User: My target is an XRE-family helix-turn-helix transcriptional regulator from Jiangella, and my binder is a nanobody.

Target: MVSAAEHPEWKRGEQIYLRERDAPWRVDEVYKDTGAFVRLSRVEPDGGVGRLRVRIEVLRAYMRAISRPQPERGVQGEFGYRLRATRVGRDISQSELAPLAGLHWTALGHIEAGRRNTSLRVLYDLADALDVAPSELLP

Starting nanobody: DVQLQASGGGSVQAGGSLRLSCVASQNGVLIYTMGWYRQVPGSQRERVALIEGIKETYAGSVEGRFTISRDNAKNSIYLQMNNLKPEDSAVYYCRAVRGGEYWGQGTQVTVSS

The predicted pose of the binder on its target:
């Protein structure tokens, strides 16, 4: 279970970002008692209203993952951040993703932490497994 | 290439519950965008619930009564349908998006008043 200490709770009216380059979502409701979830909304580019429901435990895990301090540097650290944010936002574990790129999950963990470099082949395999263009993962 | 198998449909009386399941193919791909749609003959297919990673989206007519969930280990999604109403009667289709769009064959849900 993800600790609440890193984001103890959300409040109605609060805005949160679920992706780095996406419009924010407004917190409409927070239901804590049964099947705890947050209801979110935003105005979409076409003028319509997007509405989402996210389980609180999942949102806490996601927000923690995207809020980790960036490594002090470079391409490796930024790639690791983008990779982790994409993977967690898709609700995929390291042990689920890593084999699809020919990696052990611990190697994927090191890559996401910016502690290990990756090849173009692994980049391509990770992007394909996550169903994104490689440019989404590159700084 | 993704193949989807939906199941769990059936007949229930109003107020009852059903749980639909959809299993995606085992060809070594992960599908992060999946959902449920339904169709009554003579009408357009409508989105019922969508799951995109951590995000769940519901049609207004089912919000509060239906819950979509995912099991990545089984590459499956589920739709828990509670407090069913006769207007929920339809063929329910599972949909997945992975490069392209894929549909299951559908499973009939019939709710008697």
């Amino acid at each position: 279970m993800v600790s609440a200490a890193e984001h103890p709770e959300w409040k109605r009216g609060e805005q949160i970002y679920l992706r780095e380059r996406d419009a924010p979502w407004r917190v409409d409701e927070v239901y804590k008692d049964t099947g705890a979830f947050v209801r979110l909304s935003r105005v979409e580019p076409d003028g319509g209203v997007g509405r989402l429901r996210v389980r609180i435990e999942v949102l806490r895990a996601y927000m923690r993952a995207i809020s980790r301090p960036q490594p002090e540097r470079g391409v490796q650290g930024e790639f690791g951040y983008r990779l982790r944010a994409t993977r967690v936002g898709r609700d995929i574990s390291q042990s689920e993703l890593a084999p699809l790129a020919g990696l052990h999950w611990t190697a994927l963990g090191h890559i996401e932490a910016g502690r290990r470099n990756t090849s173009l082949r692994v980049l391509y395999d990770l992007a394909d497994a996550l169903d994104v263009a490689p440019s989404e993962l590159l700084p | 290439d993704v193949q989807l198998q939906a199941s769990g449909g059936g007949s229930v009386q109003a107020g009852g519950s059903l749980r639909l399941s959809c299993v995606a193919s085992q060809n070594g791909v992960l599908i992060y965008t999946m959902g449920w749609y339904r169709q009554v003959p003579g009408s357009q297919r409508e989105r019922v619930a969508l799951i995109e990673g951590i995000k769940e989206t519901y049609a207004g007519s089912v919000e509060g009564r239906f819950t979509i969930s995912r099991d990545n280990a089984k590459n499956s999604i589920y739709l828990q349908m509670n407090n069913l109403k006769p207007e929920d009667s339809a063929v329910y289709y599972c949909r997945a998006v992975r490069g392209g769009e894929y549909w299951g064959q559908g499973t009939q849900v019939t709710v008697s008043s």

How does this design sit on the target?

Reply: Every structure and every effect on binding here comes from computation, not experiment. Numbering runs sequentially along each chain, with no antibody scheme.

In the binder's CDR2, I54 rests against target V58, Y62 and G89, K55 touches target L52, and Y58 touches target R53. Backbone hydrogen bonds join I54 to target G89 and E56 to target R53. In CDR1, L30 meets target I92 and L100, and Y32 lies against target R90. In CDR3, R98 forms salt bridges with target D128 and D131. From the framework, E63 pairs with target R39, and N72 hydrogen-bonds to target E96 and the backbone of D91.

Each step edits the best design so far, called the parent.

User: What does I to V at position 54 do?

Reply: I54 sits against target V58, Y62 and G89. The variant scores below the parent and has no reliable pose. Valine is one carbon smaller, so it may fill this hydrophobic spot less well.

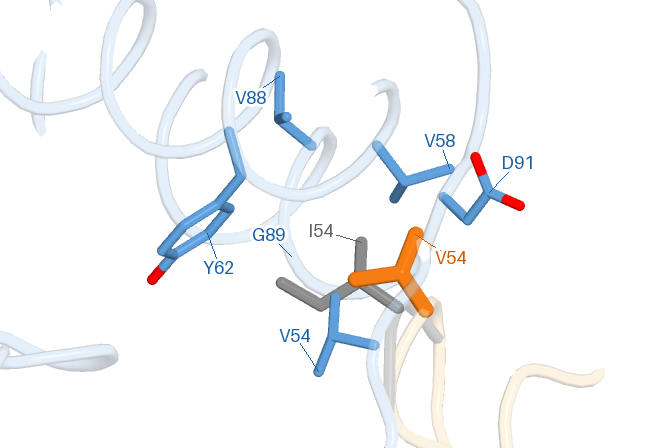
I to V at position 54, overlaid on the parent's pose near target V58, Y62 and G89, with the old side chain gray, the new one orange and target residues blue. Only one of the repeated predictions is pictured each time, with dashes for its possible hydrogen bonds; the text counts only contacts that most of the models share.

User: And G to V at position 28?

Reply: G28, in CDR1, only grazes target L100. Predicted binding is reduced, so glycine stays. The variant cannot be placed with confidence, but a branched side chain might restrict a loop shape that glycine allows.

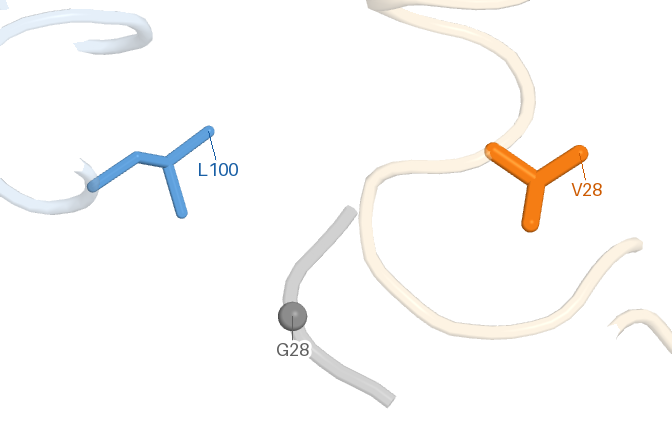
G to V at position 28, overlaid on the parent's pose near target L100.

User: What about T to E at position 57 with G to R at position 99?

Reply: T57 brushes target R51, and G99 brushes target D131. The pair outperforms the parent in silico and is carried forward. R99 forms a salt bridge with target D128, and binder E63 gains one with target R53, while E57 has no stable contact. More positive charge beside the acidic patch plausibly helps, though this step cannot divide the credit between the edits.

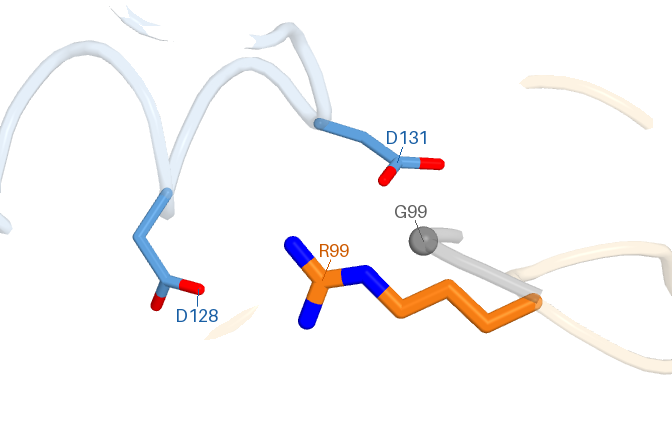
G to R at position 99, with target D128 and D131.

User: Suppose I to G at position 31 comes with R to G at position 99?

Reply: I31 has no lasting contact with the target, whereas R99 pairs with target D128. This is a far poorer predicted binder, and its pose is uncertain. Glycine cannot make the salt bridge at 99 and may loosen CDR1 at 31, so either edit could contribute.

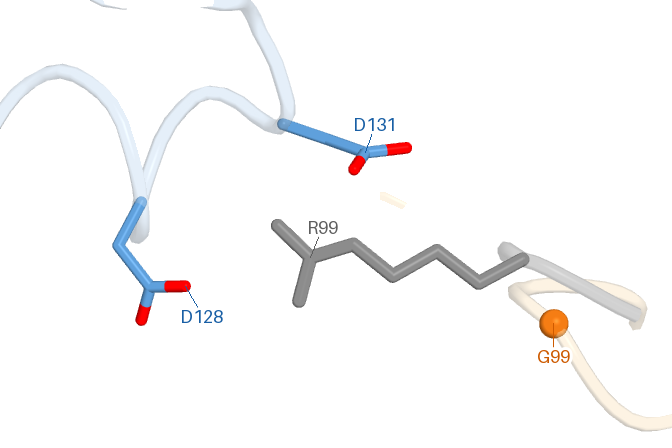
R to G at position 99, with target D128 and D131.

User: How do G to V at position 28 and I to V at position 54 fare together?

Reply: In this parent, G28 still skims target L100, and I54 contacts target V54, V58, Y62, G89 and D91. The combination scores far below the parent, with no dependable pose. Each edit was unfavorable alone in the starting design, so their costs may accumulate.

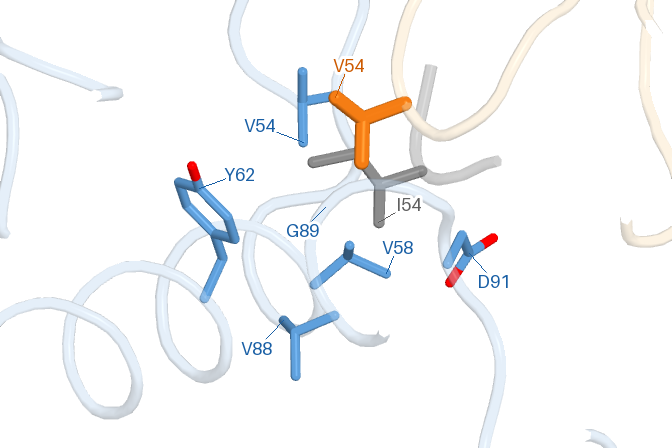
I to V at position 54, among target V54, V58, Y62, G89 and D91.

User: What happens with I to R at position 31?

Reply: I31 holds no steady contact with the target. The variant is inferior by the score and is set aside. It has no trustworthy pose, so contacts cannot explain the result.

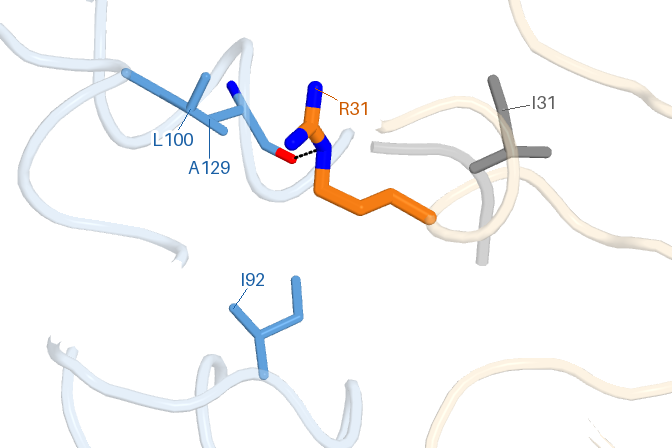
I to R at position 31, near target I92, L100 and A129.

User: And K to F at position 55?

Reply: K55 leans on target L52 alone. Predicted binding is greatly improved, and this design becomes the parent. F55 reaches target L18, L52, V54 and Y62, a hydrophobic patch that probably suits an aromatic ring much better than a charged lysine. Nearby, binder E56 gives up its packing and salt bridge with target R55 and settles against R53, while binder E57 now touches target L52.

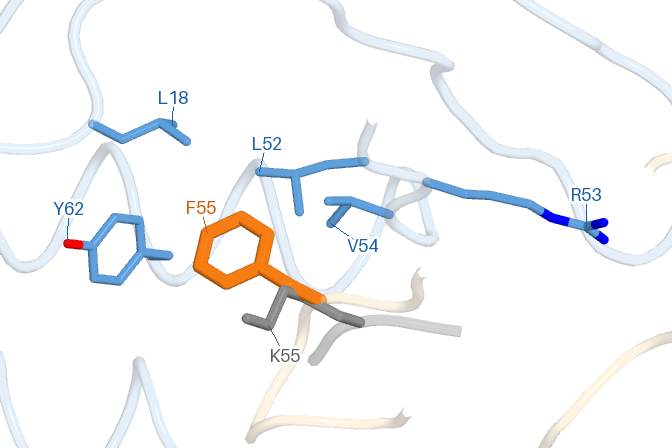
K to F at position 55, with target L18, L52, V54 and Y62.

User: What does I to R at position 31 do in this parent?

Reply: I31 still lacks a stable partner on the target. The edit underperforms by a wide margin in silico. R31 does form a salt bridge with target D128, but binder Y32 loses its contact with target R90. Isoleucine may support the shape of CDR1, a role that an extra salt bridge would not replace.

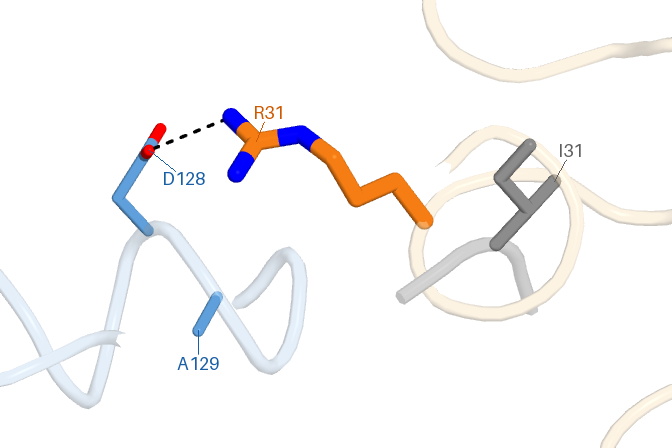
I to R at position 31, with target D128 and A129.

User: How about R to N at position 98?

Reply: R98 bridges to target D128 and D131, lies against D131 and hydrogen-bonds to the backbone of D128. Predicted binding is sharply reduced. N98 hardly reaches target D131, and is probably too short, as well as uncharged, to stand in for arginine.

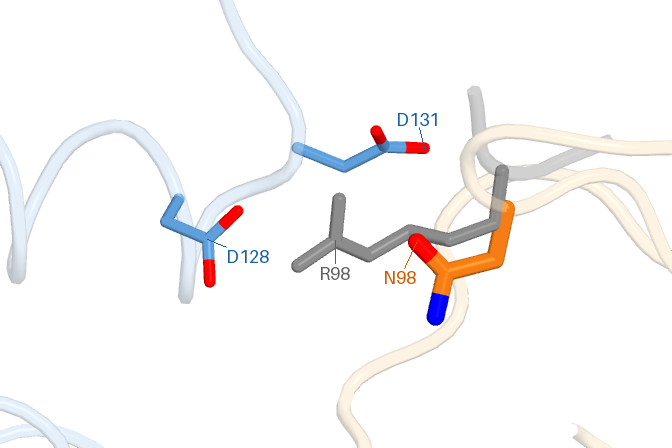
R to N at position 98, with target D128 and D131.

User: What comes of E to W at position 52?

Reply: Binder E52, in CDR2, makes no consistent target contact. Tryptophan scores below it, so glutamate stays. W52 does rest against target L52, and that new contact does not explain the decline.

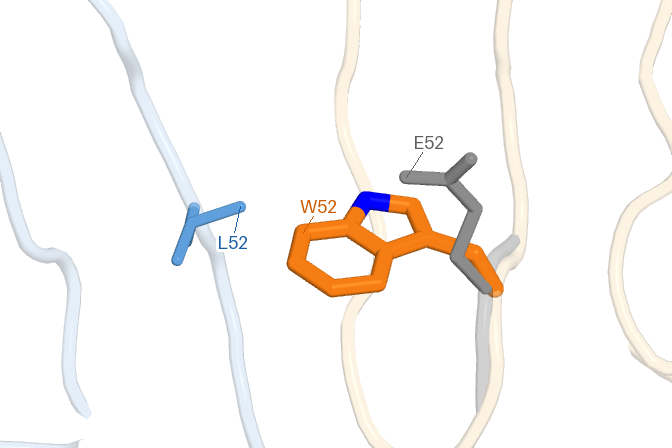
E to W at binder position 52, beside target L52.

User: What about F to D at position 55 with R to M at position 98?

Reply: F55 covers target L18, L52, V54 and Y62, and R98 holds target D128 and D131. The variant is far inferior by the score and cannot be reliably placed. It likely mismatches both patches, offering a charge to the hydrophobic one and a neutral chain to the acidic one.

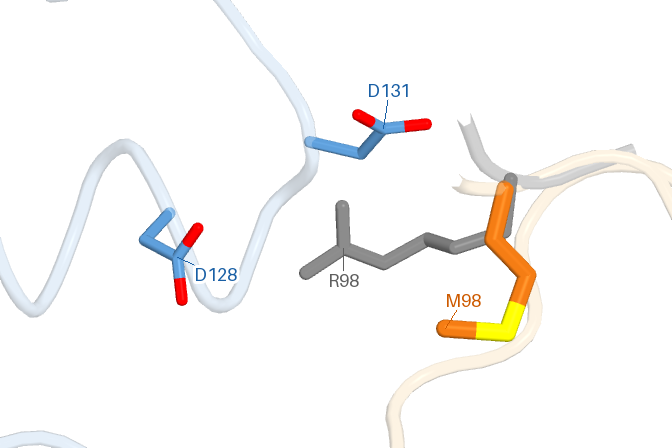
R to M at position 98, overlaid on the parent's pose near target D128 and D131.

User: And L to R at position 30 with R to M at position 98?

Reply: L30 nestles against target I92 and L100, while R98 pairs with target D128 and D131. This is a much poorer predicted binder. On the target, R30 keeps I92, loses L100, and adds a salt bridge to E96 and a hydrogen bond to the backbone of D91. M98 only grazes target D131. Losing R98 may outweigh the new bonds, but the effect of R30 alone is unknown.

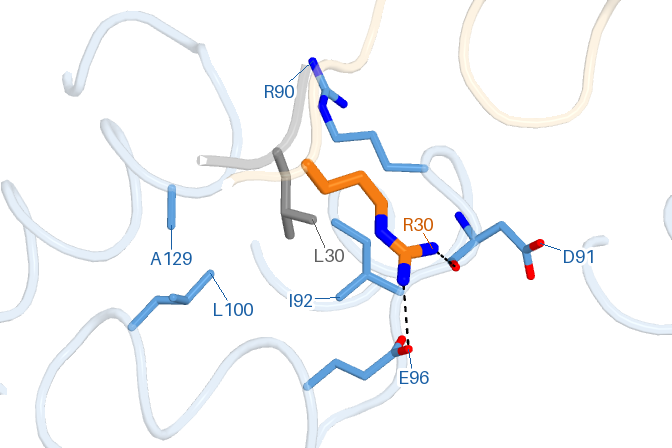
L to R at position 30, with target D91, I92, E96 and L100.

User: What does Y to F at position 32 do?

Reply: Y32 lies against target R90. The edit scores above the parent and is kept. F32 retains target R90 and adds I92 and L130, and binder R70 gains a hydrogen bond to the backbone of target R90. Without its hydroxyl, the ring can probably settle closer to these nonpolar side chains.

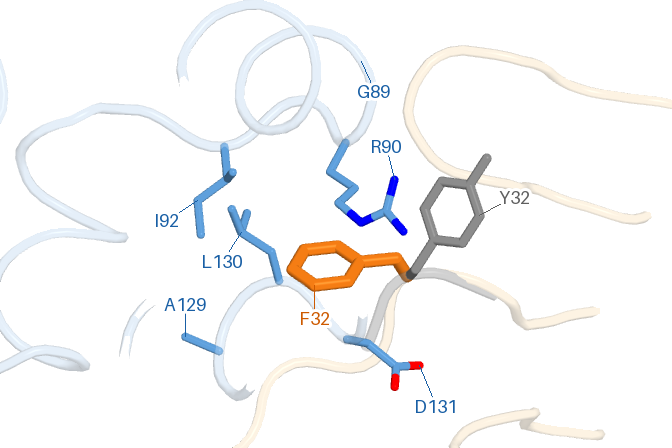
Y to F at position 32, with target R90, I92 and L130.

User: With F32 in place, how does R to N at position 98 fare?

Reply: R98 still engages target D128 and D131. Predicted binding is again greatly reduced. N98 makes only a glancing contact with target D131, although binder N72 gains packing against target E96. The closer fit in CDR1 apparently cannot make up for the missing arginine.

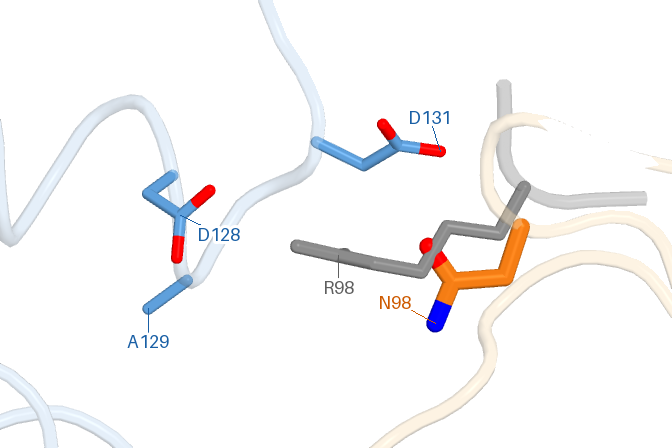
R to N at position 98, with target D128, A129 and D131.

User: What about F to R at position 32 with E to W at position 56?

Reply: F32 touches target R90, I92 and L130. E56 meets target R53 through packing, a salt bridge and a backbone hydrogen bond. The pair scores far below the parent.

R32 loses target I92 and L130 and puts its positive charge beside R90. W56 keeps the backbone bond and contacts target F37, R53, V54 and R55, but cannot form the salt bridge. Binder E57 trades target L52 for a salt bridge with R53, binder L30 gains a backbone bond to target A129, and binder N72 loses its bond to target E96. Charge repulsion is a plausible cause, though neither edit is isolated.

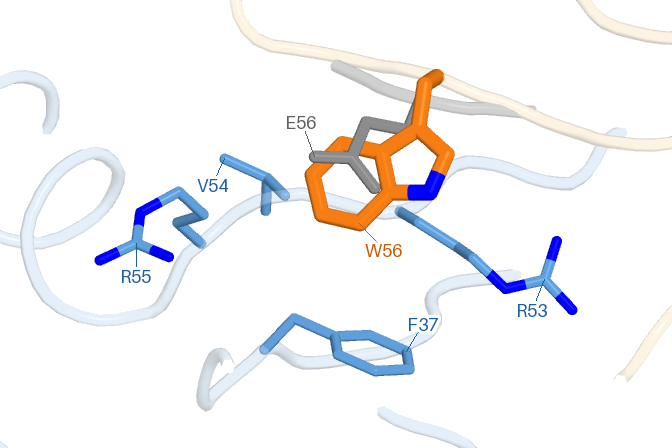
E to W at position 56, with target F37, R53, V54 and R55.

User: And E to W at position 52 in this parent?

Reply: Binder E52 now just brushes target G89. The variant underperforms heavily in silico. W52 again contacts target L52, which leaves the loss unexplained, though the bulky ring might disturb how CDR2 sits.

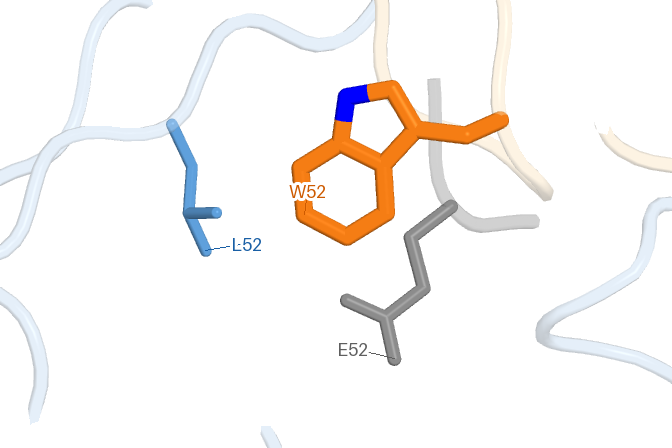
E to W at binder position 52, with target L52.

User: Which design is best overall?

Reply: It carries Y to F at position 32, K to F at position 55, T to E at position 57 and G to R at position 99. It scores far above the starting design, and its interface is predicted with confidence.

Best design: DVQLQASGGGSVQAGGSLRLSCVASQNGVLIFTMGWYRQVPGSQRERVALIEGIFEEYAGSVEGRFTISRDNAKNSIYLQMNNLKPEDSAVYYCRAVRRGEYWGQGTQVTVSS

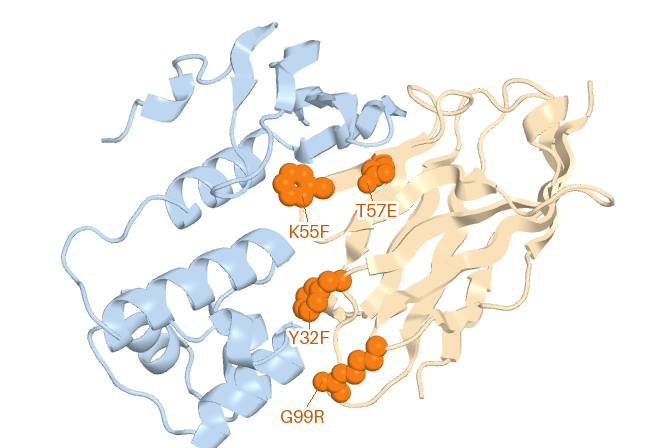
The whole final complex, with the target pale blue, the binder pale orange and side chains that differ from the start as orange spheres.

User: What does this target want from a binder?

Reply: The predictions favor hydrophobic side chains in two areas. In CDR2, I54 and F55 cover the target surface around L18, L52, V54, V58 and Y62. In CDR1, L30 and F32 meet target R90, I92, L100 and L130.

They also favor complementary charges. Binder R98 is central at target D128 and D131, with R99 alongside, although R99 and E57 are never assessed individually. Binder E56 pairs with target R53, and E63 with target R39. Hydrogen bonds from binder I54, E56, R70 and N72 to the target's backbone complete the interface.

The predictions disfavor shortening I54, replacing R98 with a neutral residue, and placing valine at 28, arginine at 31 or tryptophan at 52. Aspartate at 55 and arginine at 32 also look unfavorable, but appear only in paired edits. Added contacts alone are a poor guide, since R31 and W52 each gain one while predicted binding falls.